The starting design was an antibody Fv that lay across the strands of a Flavobacterium membrane-binding protein, gripping it with all three heavy CDRs and light CDR-L1. All structures and binding outcomes here are predictions from modelled interfaces, not measurements.

Target sequence: MKKYIMIAAVLISSVVMAQNKQPKLEAVGDMVKVTYLHDNGQVQQQGYYKNGKLEGQWVSFDDKGNKVAVAEYNNGQKVGTWLHWNEAAISQVSYSNNRIASVRNIKKDNLVNVD

Starting design: VH: QVQLVQSGAEVKKPGSSVKVSCKASGGTLSGYRTSWVRQAPGQGLEWMGWIFPVAGNTNYAQKFQGRVIITADESSNTAYMELNSLKSEDTAVYYCAKELVGDPGDIFGLNGGPFDIWGQGTMVTVSS VL: DIVLTQTPLSLPVSLGDQASISCRSSQSLVDEFGFNGLHWYLQKPGQSPKLLIYKASNRFSGVPDRFSGSGSGTDFTLKISRVEAEDLGVYFCSQAYDEDSITFGAGTKLELK

Numbering is sequential along each chain, not by an antibody scheme. CDR-H1 sat by target Pro23 and Tyr36, and CDR-H2 rested on target Tyr49. CDR-H3 stretched from target Tyr36 and Gln44 to Ala69 and Trp82, while CDR-L1 covered target Trp82, His84 and the patch around Tyr95. This design was the first baseline.

The first step was heavy Gly109 to Thr, at a CDR-H3 glycine that only grazed target Gln45. Predicted binding went down, and the variant could not be placed reliably on the target. The loop may need glycine's backbone freedom here, or lack room for a branched side chain.

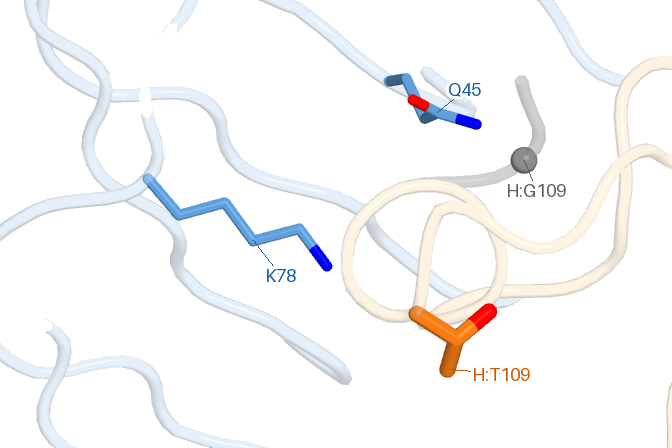
Heavy Gly109 to Thr near target Gln45 and Lys78, with the old side chain gray, the new one orange and target residues blue. In every panel, a dashed line is a polar contact in that particular model; the text follows the consensus of the predictions, so the two can differ.

Step two paired heavy Val54 to Phe with heavy Glu99 to Ala. Val54 had rested on target Tyr49, while Glu99 had no consistent contact. Incorporating both was predicted to boost affinity, and the pair became the baseline. Phe54 reached target Leu25, Glu26, Ala27 and Val32, heavy Phe52 picked up target Val32, and heavy Arg33 and Trp50 engaged target Gly52. Ala99 still had no partner. A larger ring on a mostly hydrophobic patch is an appealing explanation, but neither substitution was tested alone.

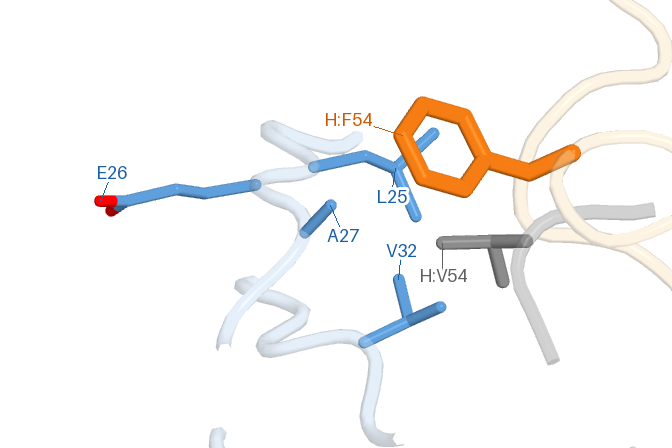
Heavy Val54 to Phe beside target Leu25, Glu26, Ala27 and Val32.

Step three tried heavy Gly105 to Pro and light Glu99 to Asp. The glycine had brushed target Ser60, Val68 and His84, and the glutamate had leaned on target Lys53. Computed against the baseline, the outcome was negative for binding. Pro105 skimmed only His84, the shorter Asp99 lost Lys53, and the pose moved, taking heavy Arg33 and Trp50 off target Gly52. Either a stiffer CDR-H3 or the lost reach could have been responsible.

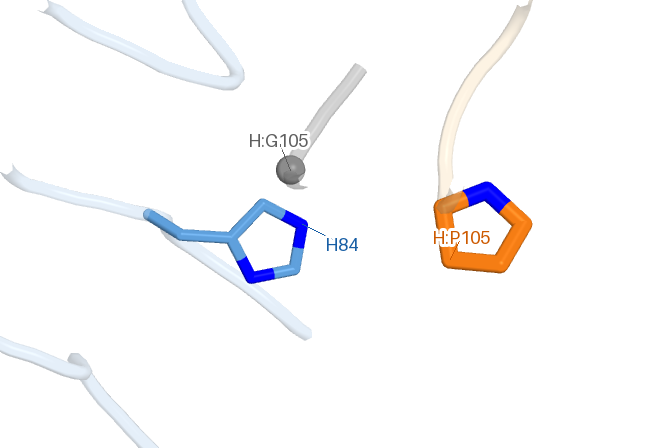
Heavy Gly105 to Pro next to target His84.

Step four was heavy Gly31 to Ala, in CDR-H1, where the backbone hydrogen-bonded to target Tyr36. Predicted binding fell sharply. Ala31 kept that bond and added packing on target Pro23 and Tyr36, but the binder shifted. Despite some new contacts elsewhere, heavy Arg33 and Trp50 left target Gly52, and heavy Phe52 left target Val32. The cost may have come from how this particular baseline rearranged, since the local contacts looked favorable.

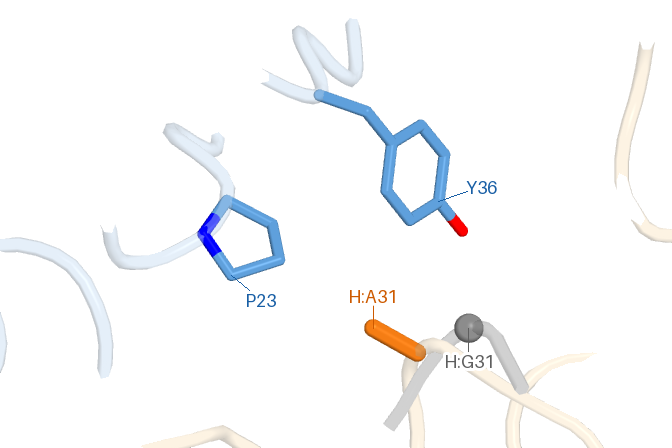
Heavy Gly31 to Ala beside target Pro23 and Tyr36.

Step five combined light Asp31 to Gly with light Glu32 to Gln. Asp31 had been just within reach of target Lys78. Glu32 had formed a salt bridge with that lysine, hydrogen-bonded to target Tyr95, and lain against Tyr95 and Ile100. The pair was predicted to leave affinity about the same and was not kept. Gly31 grazed target Ile100, and Gln32 settled on target Val93, Ile100 and Val103. Nonpolar packing may have made up for the lost polar bonds.

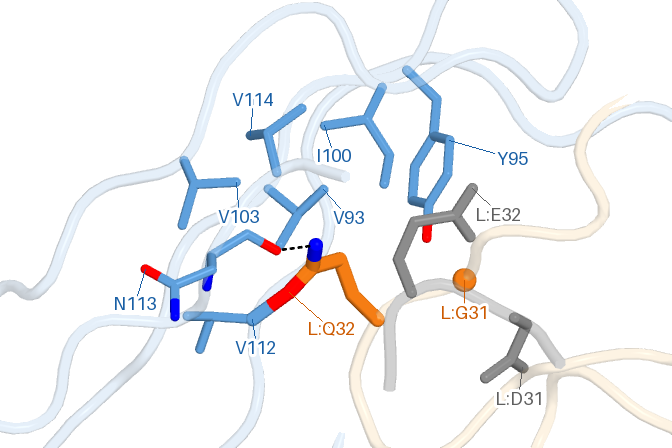
Light Glu32 to Gln and Asp31 to Gly near target Val93, Tyr95, Ile100 and Val103.

Step six made two CDR-H3 substitutions, heavy Gly102 to Thr and heavy Asn111 to Ala. The Gly102 backbone had hydrogen-bonded to target Gln44, and Asn111 had lightly touched target Leu54. The computed result was weaker binding than the baseline. Thr102 lost the bond and merely brushed target Gln45, while Ala111 had no lasting contact. A side chain at 102 may hinder the backbone's close approach, though Ala111 could share the blame.

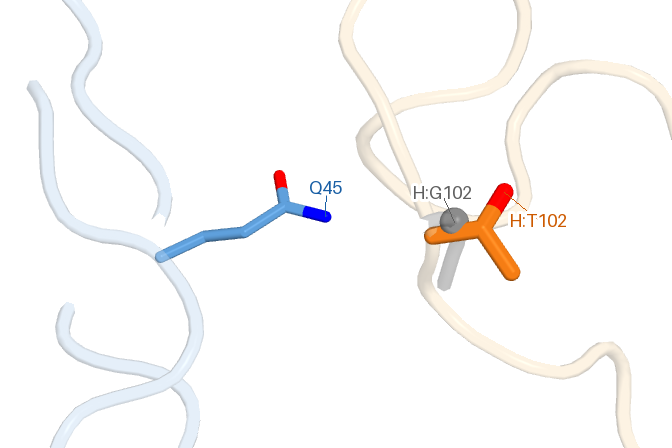
Heavy Gly102 to Thr near target Gln45.

Step seven was heavy Phe52 to Leu, replacing a CDR-H2 ring that lay against target Val32, Tyr49 and Gly52. Predicted binding improved greatly, and this became the baseline. Leu52 held only Tyr49, but heavy Phe54 now reached that tyrosine too, and light Glu32 gained target Val93. Heavy Arg33 and Trp50 let go of target Gly52, and heavy Asn57 of target Asn51, so those contacts were evidently dispensable. The smaller hydrophobe probably let CDR-H2 seat better around Tyr49.

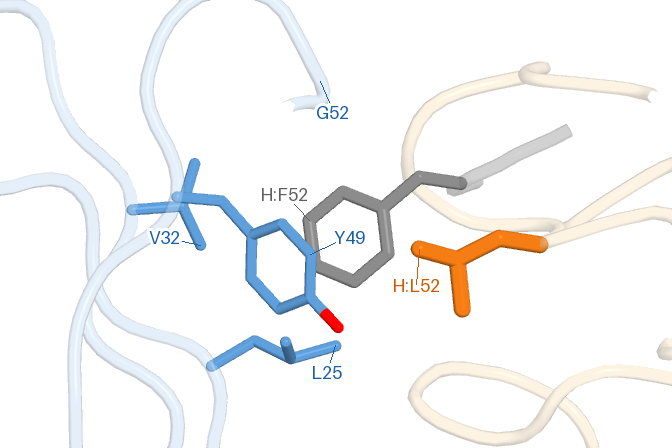
Heavy Phe52 to Leu among target Leu25, Val32, Tyr49 and Gly52.

Step eight tried heavy Leu52 to Tyr with heavy Leu110 to Phe. Leu52 had sat on target Tyr49, and Leu110 on target Leu54 and Trp58. Incorporating both was predicted to reduce affinity severely, and no dependable pose emerged. Crowding is a reasonable guess, since leucine had already beaten a ring at 52, but the added bulk at 110 may also have mattered.

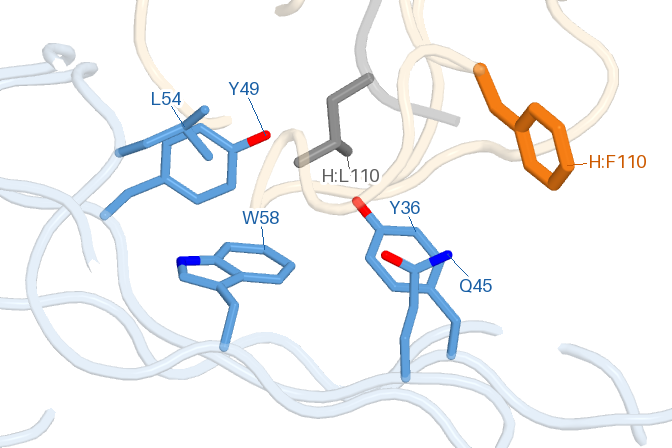
Heavy Leu110 to Phe near target Gln45, Tyr49, Leu54 and Trp58.

Step nine paired heavy Pro104 to His with light Phe35 to Gln. The proline had rested against target Asp62, and the phenylalanine against target His84. Relative to the baseline, the computed outcome was unfavorable. His104 found no stable partner, and Gln35 kept only a faint touch on His84. The pair gave up both a ring-on-ring contact and proline's restraint on CDR-H3, and either loss could explain the result.

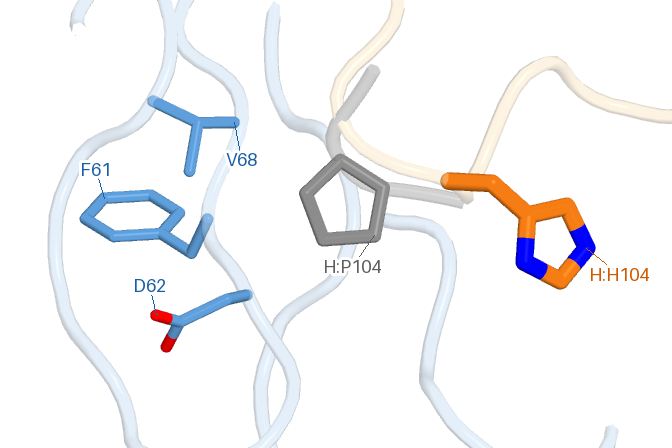
Heavy Pro104 to His near target Phe61, Asp62 and Val68.

Step ten combined heavy Phe108 to His with light Phe35 to Ser. In this baseline, Phe108 lay among target Gln45, Trp58, Val59, Ser60, Ala69, Ala71 and Trp82, with a backbone hydrogen bond to Gln45, while Phe35 covered target His84. Predicted binding dropped steeply. His108 only skimmed target Leu54, Tyr73, Lys78 and Trp82, and Ser35 came away from His84. Heavy Val101 gained some packing on target Gln44, but smaller, more polar residues probably left too much nonpolar surface uncovered.

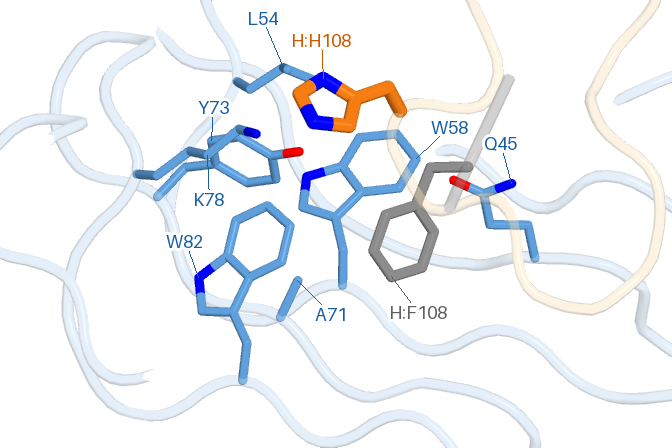
Heavy Phe108 to His near target Leu54, Tyr73, Lys78 and Trp82.

Step eleven was heavy Tyr32 to Leu with heavy Phe108 to Trp. Tyr32 had spanned target Pro23 and Tyr36, and Phe108 had filled the patch around target Trp58 and Trp82. The substitutions were predicted to lower affinity. Leu32 retained only Pro23, and Trp108 had no consistent contact. The indole may have been too big for that site, although losing the aromatic contact with Tyr36 could also have cost something.

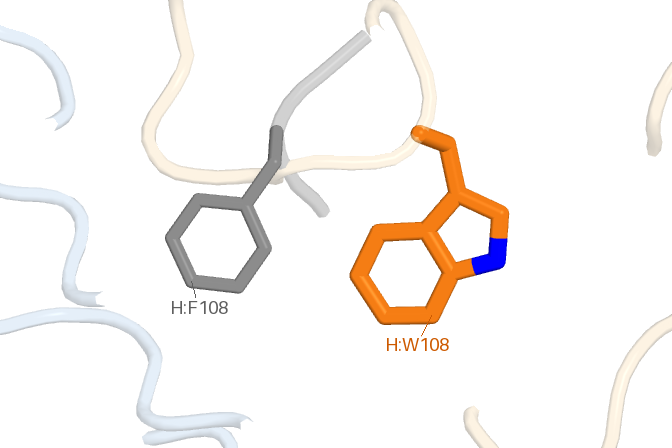
Heavy Phe108 to Trp, with no target residue close enough to be drawn.

Step twelve tried heavy Phe54 to Gly and heavy Pro104 to Tyr. Phe54 had covered target Leu25, Val32 and Tyr49, and Pro104 had met target Asp62. Computed binding was far weaker than the baseline, and the complex could not be modelled with confidence. Glycine removed a hydrophobic anchor while tyrosine added bulk and freed the CDR-H3 backbone, so the damage could have come from either loop.

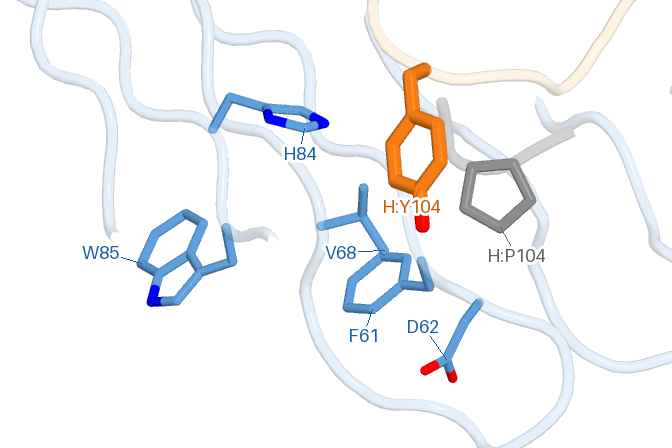
Heavy Pro104 to Tyr near target Phe61, Asp62, Val68, His84 and Trp85.

Step thirteen revisited heavy Gly31 to Ala, now with heavy Thr34 to Val. Gly31 still made its backbone bond to target Tyr36, and Thr34 had no regular contact. Predicted binding improved, and both substitutions were carried forward. Ala31 again kept the bond and packed against target Pro23 and Tyr36, heavy Thr28 gained packing on target Gln22, and Val34 stayed out of the interface. The alanine's contacts were the same as in step four, so they cannot explain the reversal. Val34, the Leu52 now in the baseline, or both may have helped accommodate the methyl group.

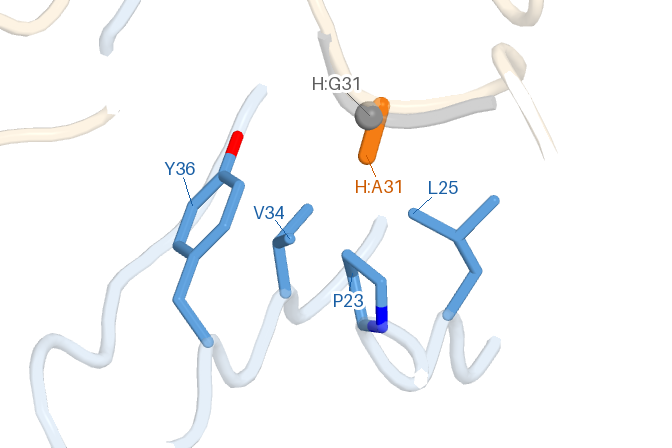
Heavy Gly31 to Ala among target Pro23, Leu25, Val34 and Tyr36.

Step fourteen was heavy Leu110 to Gln, at the CDR-H3 residue resting on target Leu54 and Trp58. It was predicted to make little difference to affinity, so the baseline stayed. Gln110 held no steady contact, which suggests the leucine's packing contributed less than it appeared to.

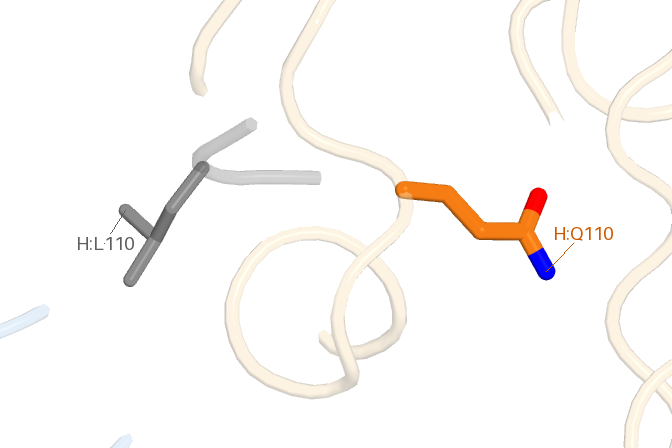
Heavy Leu110 to Gln, with no target residue near enough to be shown.

Step fifteen paired heavy Asn57 to Thr with heavy Leu100 to Arg. Asn57 had leaned on target Gly52 and hydrogen-bonded to its backbone, while Leu100 had no lasting contact. Computed against the baseline, the outcome was essentially flat, and neither was adopted. Thr57 preserved the hydrogen bond without the packing, Arg100 found no partner, and heavy Thr28 lost its packing on target Gln22. A small polar side chain may be all that 57 needs.

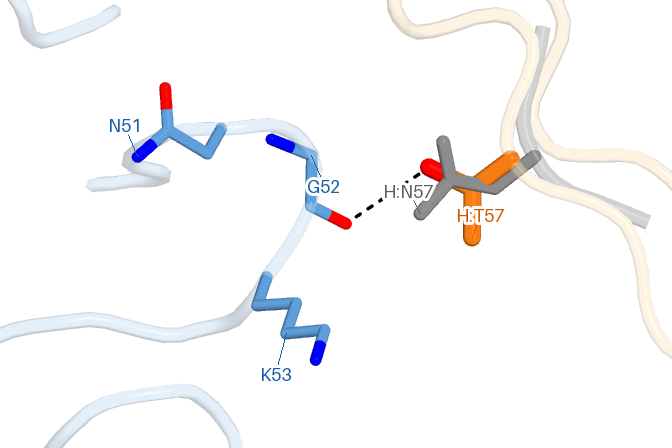
Heavy Asn57 to Thr beside target Asn51, Gly52 and Lys53.

Step sixteen combined heavy Leu52 to Asn with heavy Gly105 to Ala. Leu52 had rested on target Tyr49, and Gly105 had grazed target Val68 and His84. Predicted binding fell heavily, with no trustworthy pose. Asparagine is close to leucine in size but polar, so it probably suited the tyrosine ring poorly. Alanine may also have strained the CDR-H3 turn.

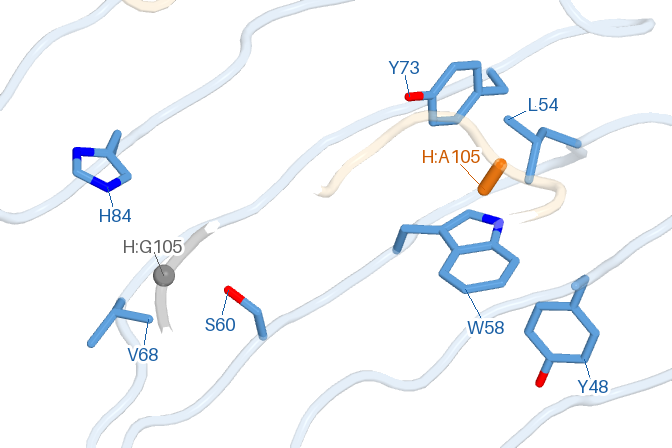
Heavy Gly105 to Ala near target Trp58, Ser60, Val68 and His84.

The best design overall came from step thirteen. It carried heavy Gly31 to Ala, Thr34 to Val, Phe52 to Leu, Val54 to Phe and Glu99 to Ala, with the light chain unchanged. Its modelled interface was confident, and it was predicted to bind far better than the start.

Final design: VH: QVQLVQSGAEVKKPGSSVKVSCKASGGTLSAYRVSWVRQAPGQGLEWMGWILPFAGNTNYAQKFQGRVIITADESSNTAYMELNSLKSEDTAVYYCAKALVGDPGDIFGLNGGPFDIWGQGTMVTVSS VL: DIVLTQTPLSLPVSLGDQASISCRSSQSLVDEFGFNGLHWYLQKPGQSPKLLIYKASNRFSGVPDRFSGSGSGTDFTLKISRVEAEDLGVYFCSQAYDEDSITFGAGTKLELK

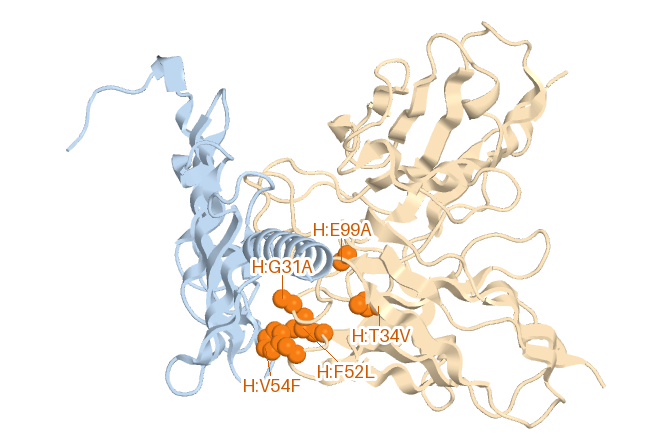
The whole final complex, with the target pale blue, the binder pale orange and side chains that differ from the start as orange spheres.

For this target, the predictions favor well-fitted hydrophobic side chains over sheer bulk. The clearest case is leucine at heavy 52 on target Tyr49, alongside phenylalanine at heavy 54 over target Leu25, Val32 and Tyr49. At target Pro23 and Tyr36 they favor heavy Tyr32, with heavy Ala31 helpful only in the company of Leu52 and Val34.

In CDR-H3, they favor keeping heavy Gly102 for its backbone bond to target Gln44, along with Pro104, Gly105 and Gly109, which probably shape the loop. Heavy Ile107 and Phe108 supply its nonpolar core. In the final model, Ile107 occupied the patch around target Trp58 and Ala69, and Phe108 lay on target Trp82. On the light chain, Phe35 covered target His84, and the untested Phe33 covered target Trp82, His84, Ser91 and Val93. Heavy 57, 100 and 110 and light 31 and 32 tolerated the substitutions in steps five, fourteen and fifteen without predicted gain.

The things to avoid are rings or polar residues at heavy 52, stripping the side chain from heavy 54, histidine or tryptophan at heavy 108, polar replacements for light Phe35, and side chains at the CDR-H3 glycines tested. Most of these warnings rest on paired substitutions, so they are less certain than the single-substitution results at heavy 52 and 109.